# Design review: an antibody Fv against a bacterial UPF0033 protein

The target is a bacterial UPF0033 domain-containing protein, and the sequence used here may be just one domain of it.

Target sequence: MKFVENVKADVTTDIVYMMCPMHLLKLEEKIKELDDGQILEIMTDYDGALEDIPGWCEKTGNEFLGMSETEDFYKFYIRKKVKQK

Starting Fv: VH: QVQLVQSGAEVKKPGASVKVSCKASGYTFTNKGIHWVRQAPGQGLEWVGWILTFNGRTFYAQKFRGRVTMTRDTSISTAYMELSRLRSDDTAVYYCARLISGPGQRGFAYWGRGTLVTVSS VL: QAVLTQPPSVSGAPGQRVTISCTGSSSNLGGGMDGHWYQQLPGTAPKLLIYGNNKRPSGVPDRFSGSKSGTSASLAITGLQAEDEADYYCQSVESSGEVTVFGGGTQLTVL

Predicted starting complex, target first:
Amino acid sequence: MKFVENVKADVTTDIVYMMCPMHLLKLEEKIKELDDGQILEIMTDYDGALEDIPGWCEKTGNEFLGMSETEDFYKFYIRKKVKQK
Amino acid sequence: QVQLVQSGAEVKKPGASVKVSCKASGYTFTNKGIHWVRQAPGQGLEWVGWILTFNGRTFYAQKFRGRVTMTRDTSISTAYMELSRLRSDDTAVYYCARLISGPGQRGFAYWGRGTLVTVSS
Amino acid sequence: QAVLTQPPSVSGAPGQRVTISCTGSSSNLGGGMDGHWYQQLPGTAPKLLIYGNNKRPSGVPDRFSGSKSGTSASLAITGLQAEDEADYYCQSVESSGEVTVFGGGTQLTVL
């Protein structure tokens, strides 16, 4: 797991209390709202996200920048892929 | 030393509204949501809904949609539950509760003492 | 009606073992969601006894234990004491994660 601090995100959202598969479905909806290359900060309490979000990034080509943990939440940082021409 | 301190008992007439407060201390208020659970006299626990104190996002049990509003004021670490169009079967003790610490944990480790709301004509 | 089904009452003698069942469905306990348990003494708020199926918060005696199998969760109390006479509730979440559900409660009597 890659840990980061002080990442400046362009968009902040949450999927708190959402579990498999709703957490990934909501992540897909949110990433579509970003422009290419923008950074999403997404907060969740779901332990399954520790595997699922990095895995989703790998499968979709979005860049997993890292995560940080508060006492009660995980914060994931994802850069939306830039489409190749 | 997590504490949830609730407002005092209320007596209301049918058709009125009630707003119960829940002041949190002993933790960072925005790090955990607040859930509301009620219990009618002699009955079981009934989940009403939750509010994420971070951003104010709410989710209500279907039974209460249209009658319940949950809000919070982060400047005073306080959550609120307002129930409108009260009827006699809304008479209950209303608890605020917070989940046990740690991401992914869904047990309620911290409870207020409850607020008795009596609805009578 | 409670989403999770508990027996309305159970009883046991001091020193004995009792179990309290909690039956859900594929949309909660059977869908991989954890079971949690609460003790409620008369006139008090519920107290968390077991979370995450089988974990005890600090201060809960080890004579309280929990388990989950399929669509059911179970609370076991060994070495039954008079002070254990209370109402017990199970709790879980629906598989979407957003909805909390409780059992109807079980009144434990210590004979």

The site consists mostly of loops and nearby strands. One stretch presents D14, V16, Y17 and M19, while another region combines M43, F73 and Y74 with the acidic D45, E71 and D72. Binder residues carry H: for the heavy chain or L: for the light chain, and target residues have no prefix. Numbering runs sequentially along each chain and follows no antibody scheme.

In the starting design, H:H35, H:W50, H:L52, H:L99 and H:R106 gather around Y17. CDR-H2 also meets D14 and M43, while CDR-H1 and CDR-H3 face the acidic region. Every structure, gain and loss described here is a computational estimate, not a measurement. Each trial is made on the working design, the best so far, and compared with it.

## CDR-H2 and the CDR-H3 loop

In trial 1, H:L52Y/H:S101Y/L:S96N is predicted to make the binder far less sticky toward the target. Beforehand, H:L52 rests against V16 and Y17, H:S101 hydrogen-bonds to E71, and L:S96 in CDR-L3 only grazes the target. The variant has no reliable pose. Two bulky tyrosines may crowd these places, but the changes cannot be judged separately.

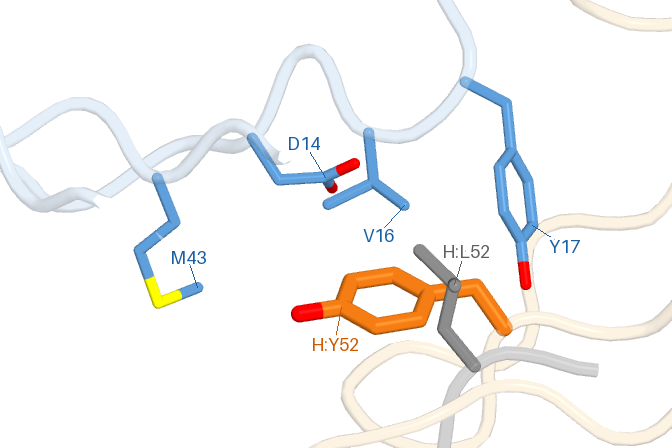
H:L52Y beside D14, V16, Y17 and M43, with the old side chain gray, the new one orange and target residues blue. In every panel, a dashed line is a polar contact in that particular model; the discussion ignores those that don't recur across predictions.

Introduced in trial 2, H:N31W/H:R57F/H:P103N produces a large loss in predicted binding. H:N31 has little contact to lose, but H:R57 forms a salt bridge with D14 and a hydrogen bond to the V16 backbone, and H:P103 lies against D45 and E71 through Y74. The new contacts are uncertain, though a phenylalanine side chain can supply neither of the arginine's polar bonds.

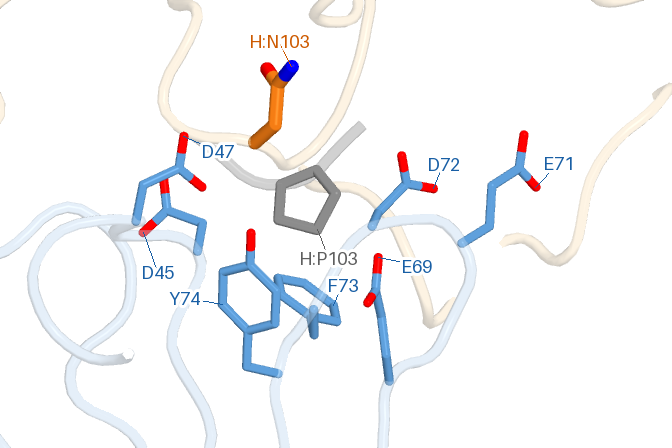
H:P103N laid onto the earlier design's pose, near D45, E71, D72, F73 and Y74.

Consider H:W50V/H:N55S/H:G104A, trial 3. Computed affinity is sharply lowered. The original residues cover Y17, hydrogen-bond to D14 and pair backbone to backbone with D45, respectively. The variant cannot be placed with confidence. Valine offers Y17 much less surface than tryptophan, and alanine may restrict a loop shape that glycine allows.

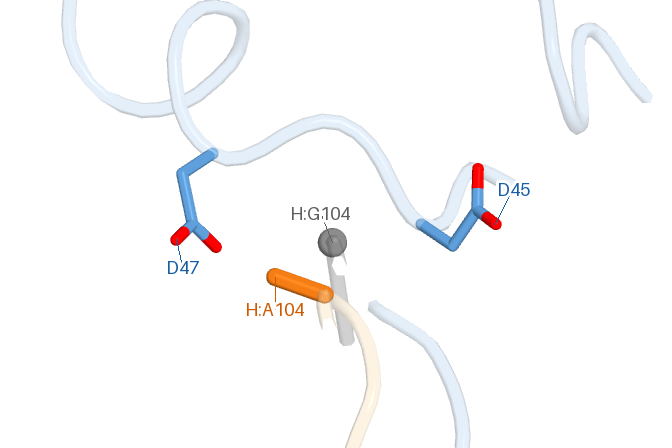
H:G104A with target residues D45 and D47.

In trial 4, H:S101P/H:P103Q/L:G97L renders the modelled binder much less sticky. It removes the hydroxyl that bonds to E71 and the proline ring lying against the acidic loop, while L:G97 only brushes Y17 and M19 to begin with. No dependable pose emerges. Moving a proline within CDR-H3 plausibly reshapes that loop.

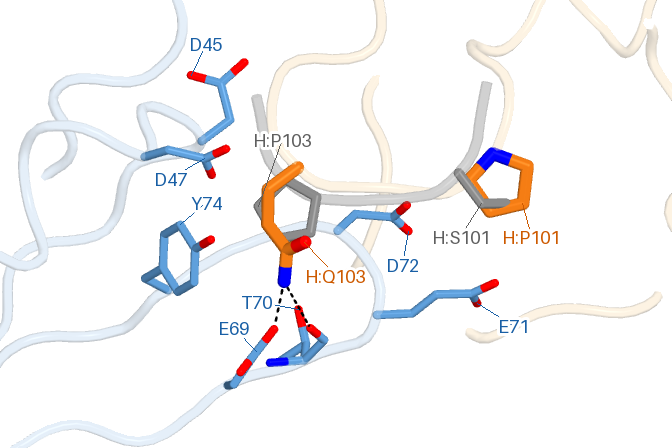
H:P103Q and H:S101P near D45, E69, E71, D72 and Y74.

Trial 5 introduces H:W50Q/H:L52K/H:P103R and produces a steep loss in predicted binding. Two hydrophobic CDR-H2 neighbours of Y17 become polar, and the contact residue H:P103 is replaced as well. Arginine might seem suited to the acidic surface, but with the pose unresolved and the Y17 contacts also altered, its own effect is unknown.

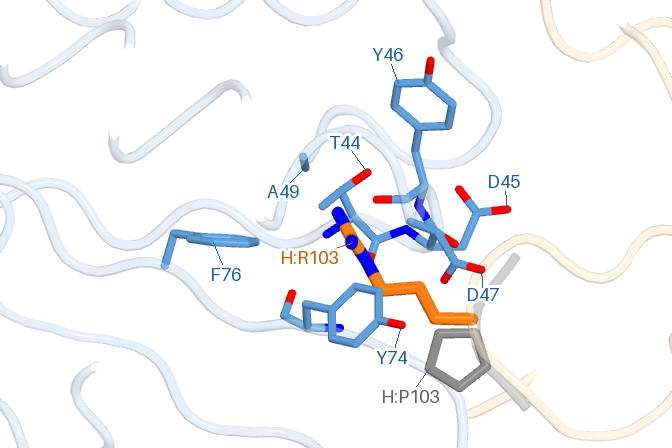
H:P103R laid onto the earlier design's pose, near D45, Y46, D47 and Y74.

## The edge along D45, E71 and D72

Take H:K32Y/H:G104R in trial 6. Expected affinity falls far below that of the working design. H:K32 in CDR-H1 forms a salt bridge with D72, which neutral tyrosine cannot keep. H:G104 brings its backbone up to that of D45, where a long side chain may not fit. Both explanations are inferences, since the variant's placement is unreliable.

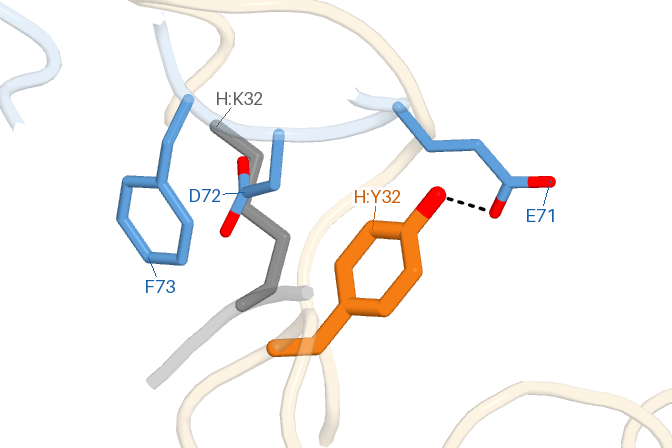
H:K32Y with target residues E71, D72 and F73.

In trial 7, H:S101T/L:G97R is predicted to leave the binder less sticky, a clear loss but smaller than the preceding ones. Threonine retains a hydroxyl that could in principle reach E71, yet the pose becomes uncertain. Its added branch may be responsible, or the arginine that replaces a glycine skirting Y17 and M19.

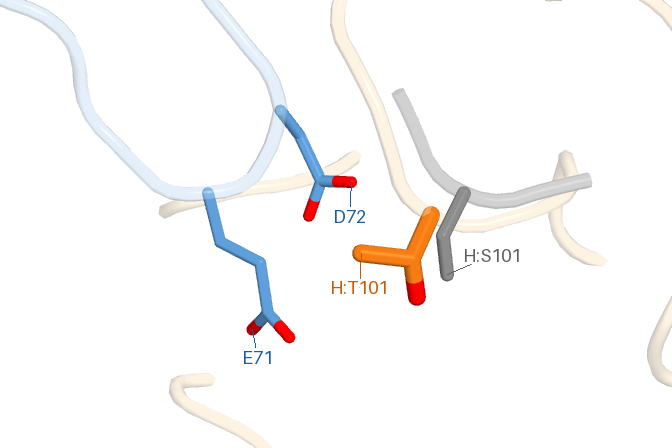
H:S101T with target residues E71 and D72.

## CDR-H3 and the contacts at Y17 and M19

Introduced in trial 8, H:L99P/L:M33N produces a large loss in computed binding. H:L99, at the base of CDR-H3, sits against Y17, and L:M33 in CDR-L1 sits against M19. Trimming both hydrophobic contacts without compensation may cost too much, although there is no trustworthy structure to confirm it.

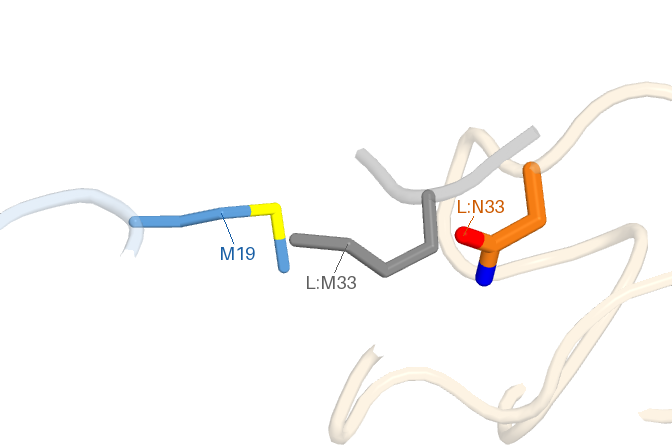
L:M33N beside target residue M19.

Consider H:L99W/H:S101R, trial 9. Predicted affinity is greatly lowered. Both the leucine against Y17 and the serine bonded to E71 give way to much larger residues, and no clear binding arrangement results. Any attraction between arginine and the acidic loop appears insufficient in this combination. The working design is still the starting Fv.

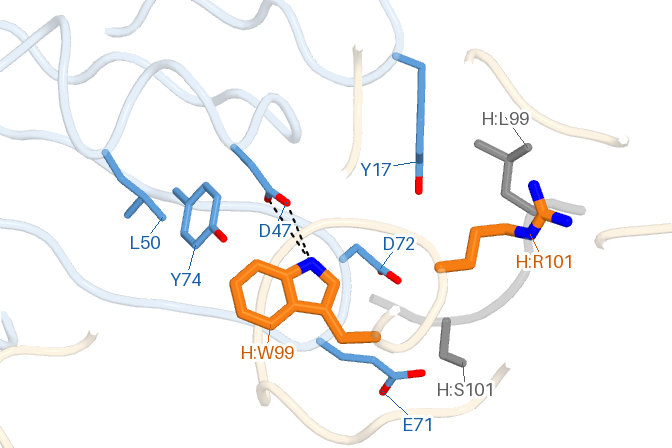
H:S101R and H:L99W near Y17, D47, E71, D72 and Y74.

In trial 10, H:P103K/L:M33N/L:P57L is predicted to render the binder stickier, and all three changes enter the working design. H:K103 keeps the proline's packing partners, adds packing and a salt bridge with E69, and hydrogen-bonds to the backbones of T70 and E71. Lysine seems well suited because its hydrocarbon stem can lie along the surface while its amine reaches polar partners. Elsewhere, H:R106 gains a salt bridge with D45.

L:N33 retains only a glancing contact with M19, and position L:57 in CDR-L2 has no steady contact before or after. The lysine is therefore the likeliest contributor, though it is not tested alone.

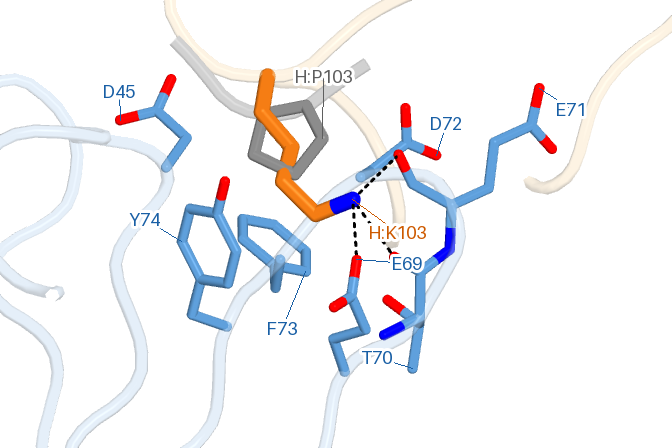
H:P103K with D45 and the stretch from E69 to Y74.

## Position H:103 and the heavy-chain arginines

Introduced into this new working design, H:R57L/H:K103L produces a large loss in modelled binding in trial 11. The old side chains form salt bridges with D14 and E69 and also bond to the target backbone. Leucine can pack but cannot supply those bonds, which may be why the variant finds no convincing pose.

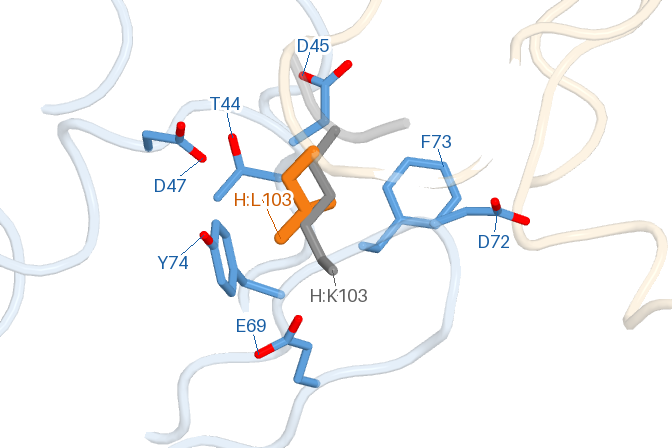
H:K103L near D45, E69, D72, F73 and Y74.

Take H:L99P/H:K103P in trial 12. Computed affinity drops steeply, and the pose is uncertain. Restoring the original proline removes the amine that reaches E69, T70 and E71, while the other change removes the leucine against Y17. Apart from L:P57L, this is the sequence of trial 8, and it fares similarly.

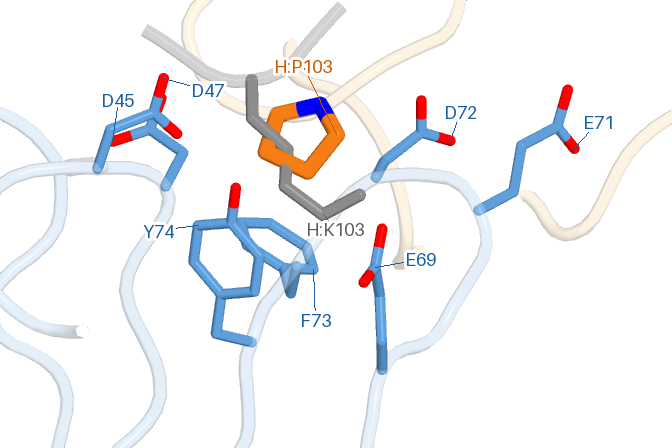
H:K103P near D45, E69, E71, D72 and Y74.

In trial 13, H:L52V/H:R57F/H:R106T is expected to make the binder far less sticky. H:L52 now rests on D14 and V16, H:R57 bonds to both, and H:R106 touches Y17 while pairing with D45. The replacements cannot be located reliably. Losing two positive charges against an acidic site is a plausible cause, perhaps compounded by the shorter valine.

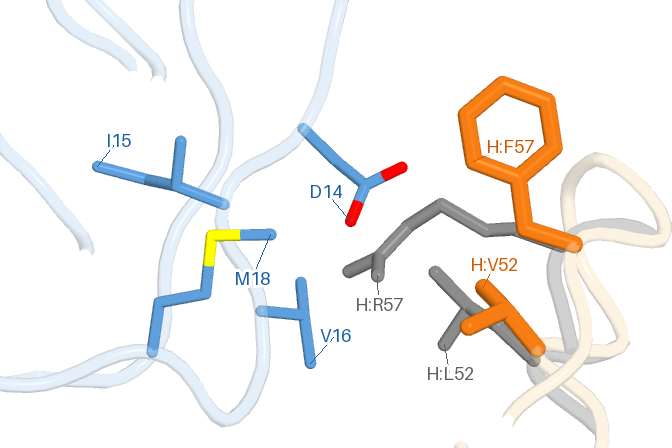
H:R57F and H:L52V laid onto the earlier design's pose, near D14, I15, V16 and M18.

Trial 14 introduces H:K103Y/L:S96A and produces a large loss in predicted binding, with no settled pose. In the working design, L:S96 bonds to M19 through its backbone, which alanine could in principle also do. Tyrosine cannot replace the lysine's salt bridge with E69, so suspicion falls mainly on the heavy-chain change.

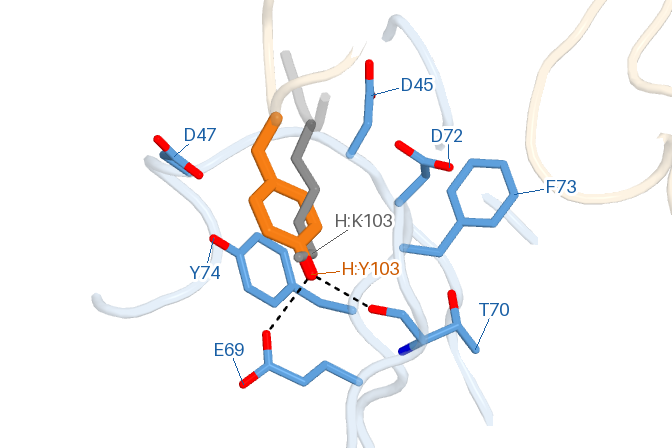
H:K103Y near D45, E69, T70, D72 and Y74.

## The M43 patch and CDR-H3 from base to tip

Consider H:F54I/H:I100P, trial 15. Predicted affinity is raised, and both changes are carried forward. In CDR-H2, isoleucine sits against M43 just as phenylalanine does, and position H:100 makes no steady target contact with either residue. The contacts do not explain the gain. Proline might help hold CDR-H3 in a useful shape, but that is conjecture.

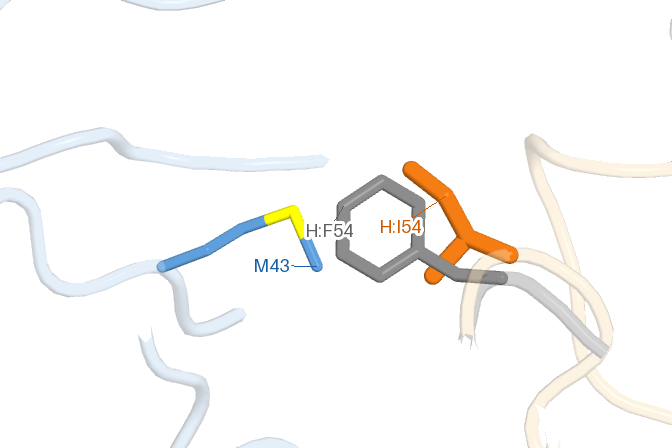
H:F54I beside target residue M43.

In trial 16, H:I54F/H:A109D renders the modelled binder much less sticky. The restored phenylalanine touches D14, V16 and F73 as well as M43, and H:L52 shifts from D14 to Y17. However, H:H35 stops packing against Y17 and H:R106 loses its salt bridge with D45. Position H:109 has no steady target contact in either form. Since earlier working designs accommodate H:F54, the new aspartate may be disturbing CDR-H3 indirectly.

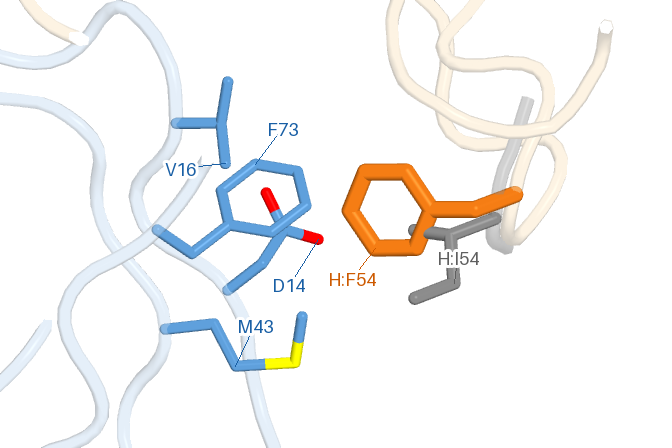
H:I54F with target residues D14, V16, M43 and F73.

Introduced in trial 17, H:G33A/H:L99P produces a gain in computed binding and joins the working design. In CDR-H1, H:A33 packs against Y17 where glycine hardly reaches it, while H:P99 gives up most of the leucine's contact with that tyrosine. The H:G104 backbone also gains a further hydrogen bond to D45.

The same H:L99P accompanies large predicted losses in trials 8 and 12. Here the alanine methyl may compensate at Y17, but H:P100 and H:K103 are also present, so the difference cannot be assigned to alanine alone.

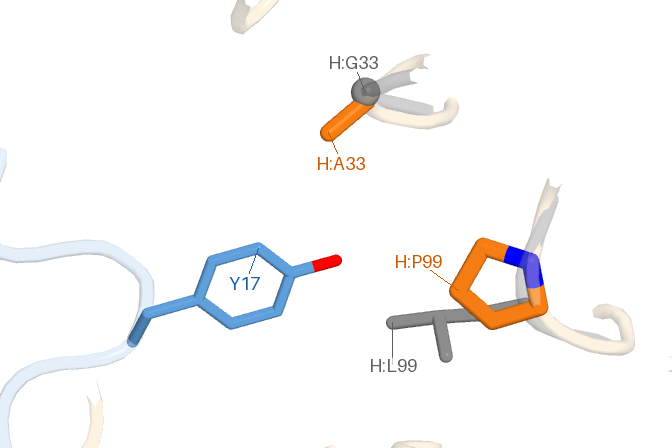
H:G33A and H:L99P beside target residue Y17.

Take H:G102N/H:K103H/H:R106W in trial 18. Expected affinity is sharply lowered. The H:G102 backbone bonds to D72, H:K103 engages E69 and the adjoining loop, and H:R106 lies against Y17. The variant has no dependable pose. Histidine is shorter than lysine and mostly neutral, and the other two changes may distort or crowd the loop.

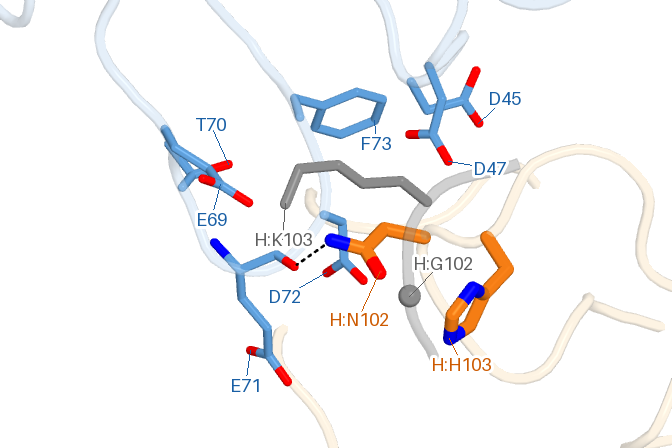
H:K103H and H:G102N near D45, E69, T70, E71 and D72.

## The whole interface

The best design is that of trial 17, which carries H:G33A/H:F54I/H:L99P/H:I100P/H:P103K/L:M33N/L:P57L. Its predicted binding is far better than that of the starting Fv, and its interface is modelled with confidence.

Final Fv: VH: QVQLVQSGAEVKKPGASVKVSCKASGYTFTNKAIHWVRQAPGQGLEWVGWILTINGRTFYAQKFRGRVTMTRDTSISTAYMELSRLRSDDTAVYYCARPPSGKGQRGFAYWGRGTLVTVSS VL: QAVLTQPPSVSGAPGQRVTISCTGSSSNLGGGNDGHWYQQLPGTAPKLLIYGNNKRLSGVPDRFSGSKSGTSASLAITGLQAEDEADYYCQSVESSGEVTVFGGGTQLTVL

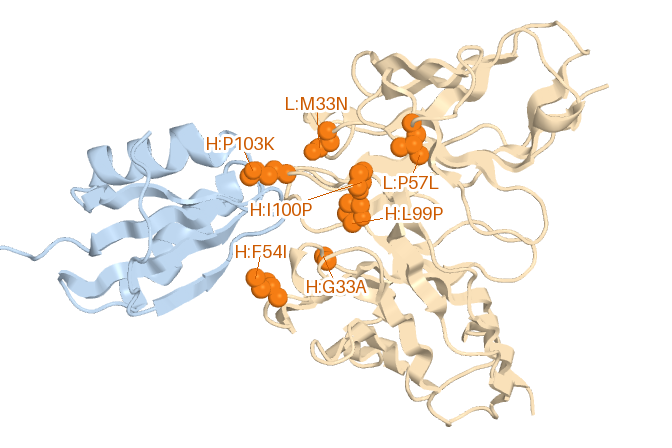
The whole final complex, with the target pale blue, the binder pale orange and side chains that differ from the start as orange spheres.

The predictions favor a binder that encloses Y17 and meets the target's acids with positive charge, mainly through the heavy chain. Around Y17, that means a small methyl at H:A33, a hydrogen-bonding ring at H:H35, a broad aromatic at H:W50 and a long side chain at H:R106, with L:E98 adding packing and a backbone bond. Aliphatic H:L52 and H:I54 cover V16 and M43. The charged pairs are H:K32 with D72, H:R57 with D14 and H:K103 with E69, supported by hydrogen bonds from H:N31 and H:N55. Glycines at H:102 and H:104 bring the CDR-H3 backbone to D72 and D45.

The predictions disfavor combinations that remove those charges, shrink H:W50, enlarge the two glycines, replace H:S101 or put aspartate at H:109. Every trial combines changes, so these preferences are inferred, and a residue such as H:P99 is best reused together with the neighbours that accompany it here.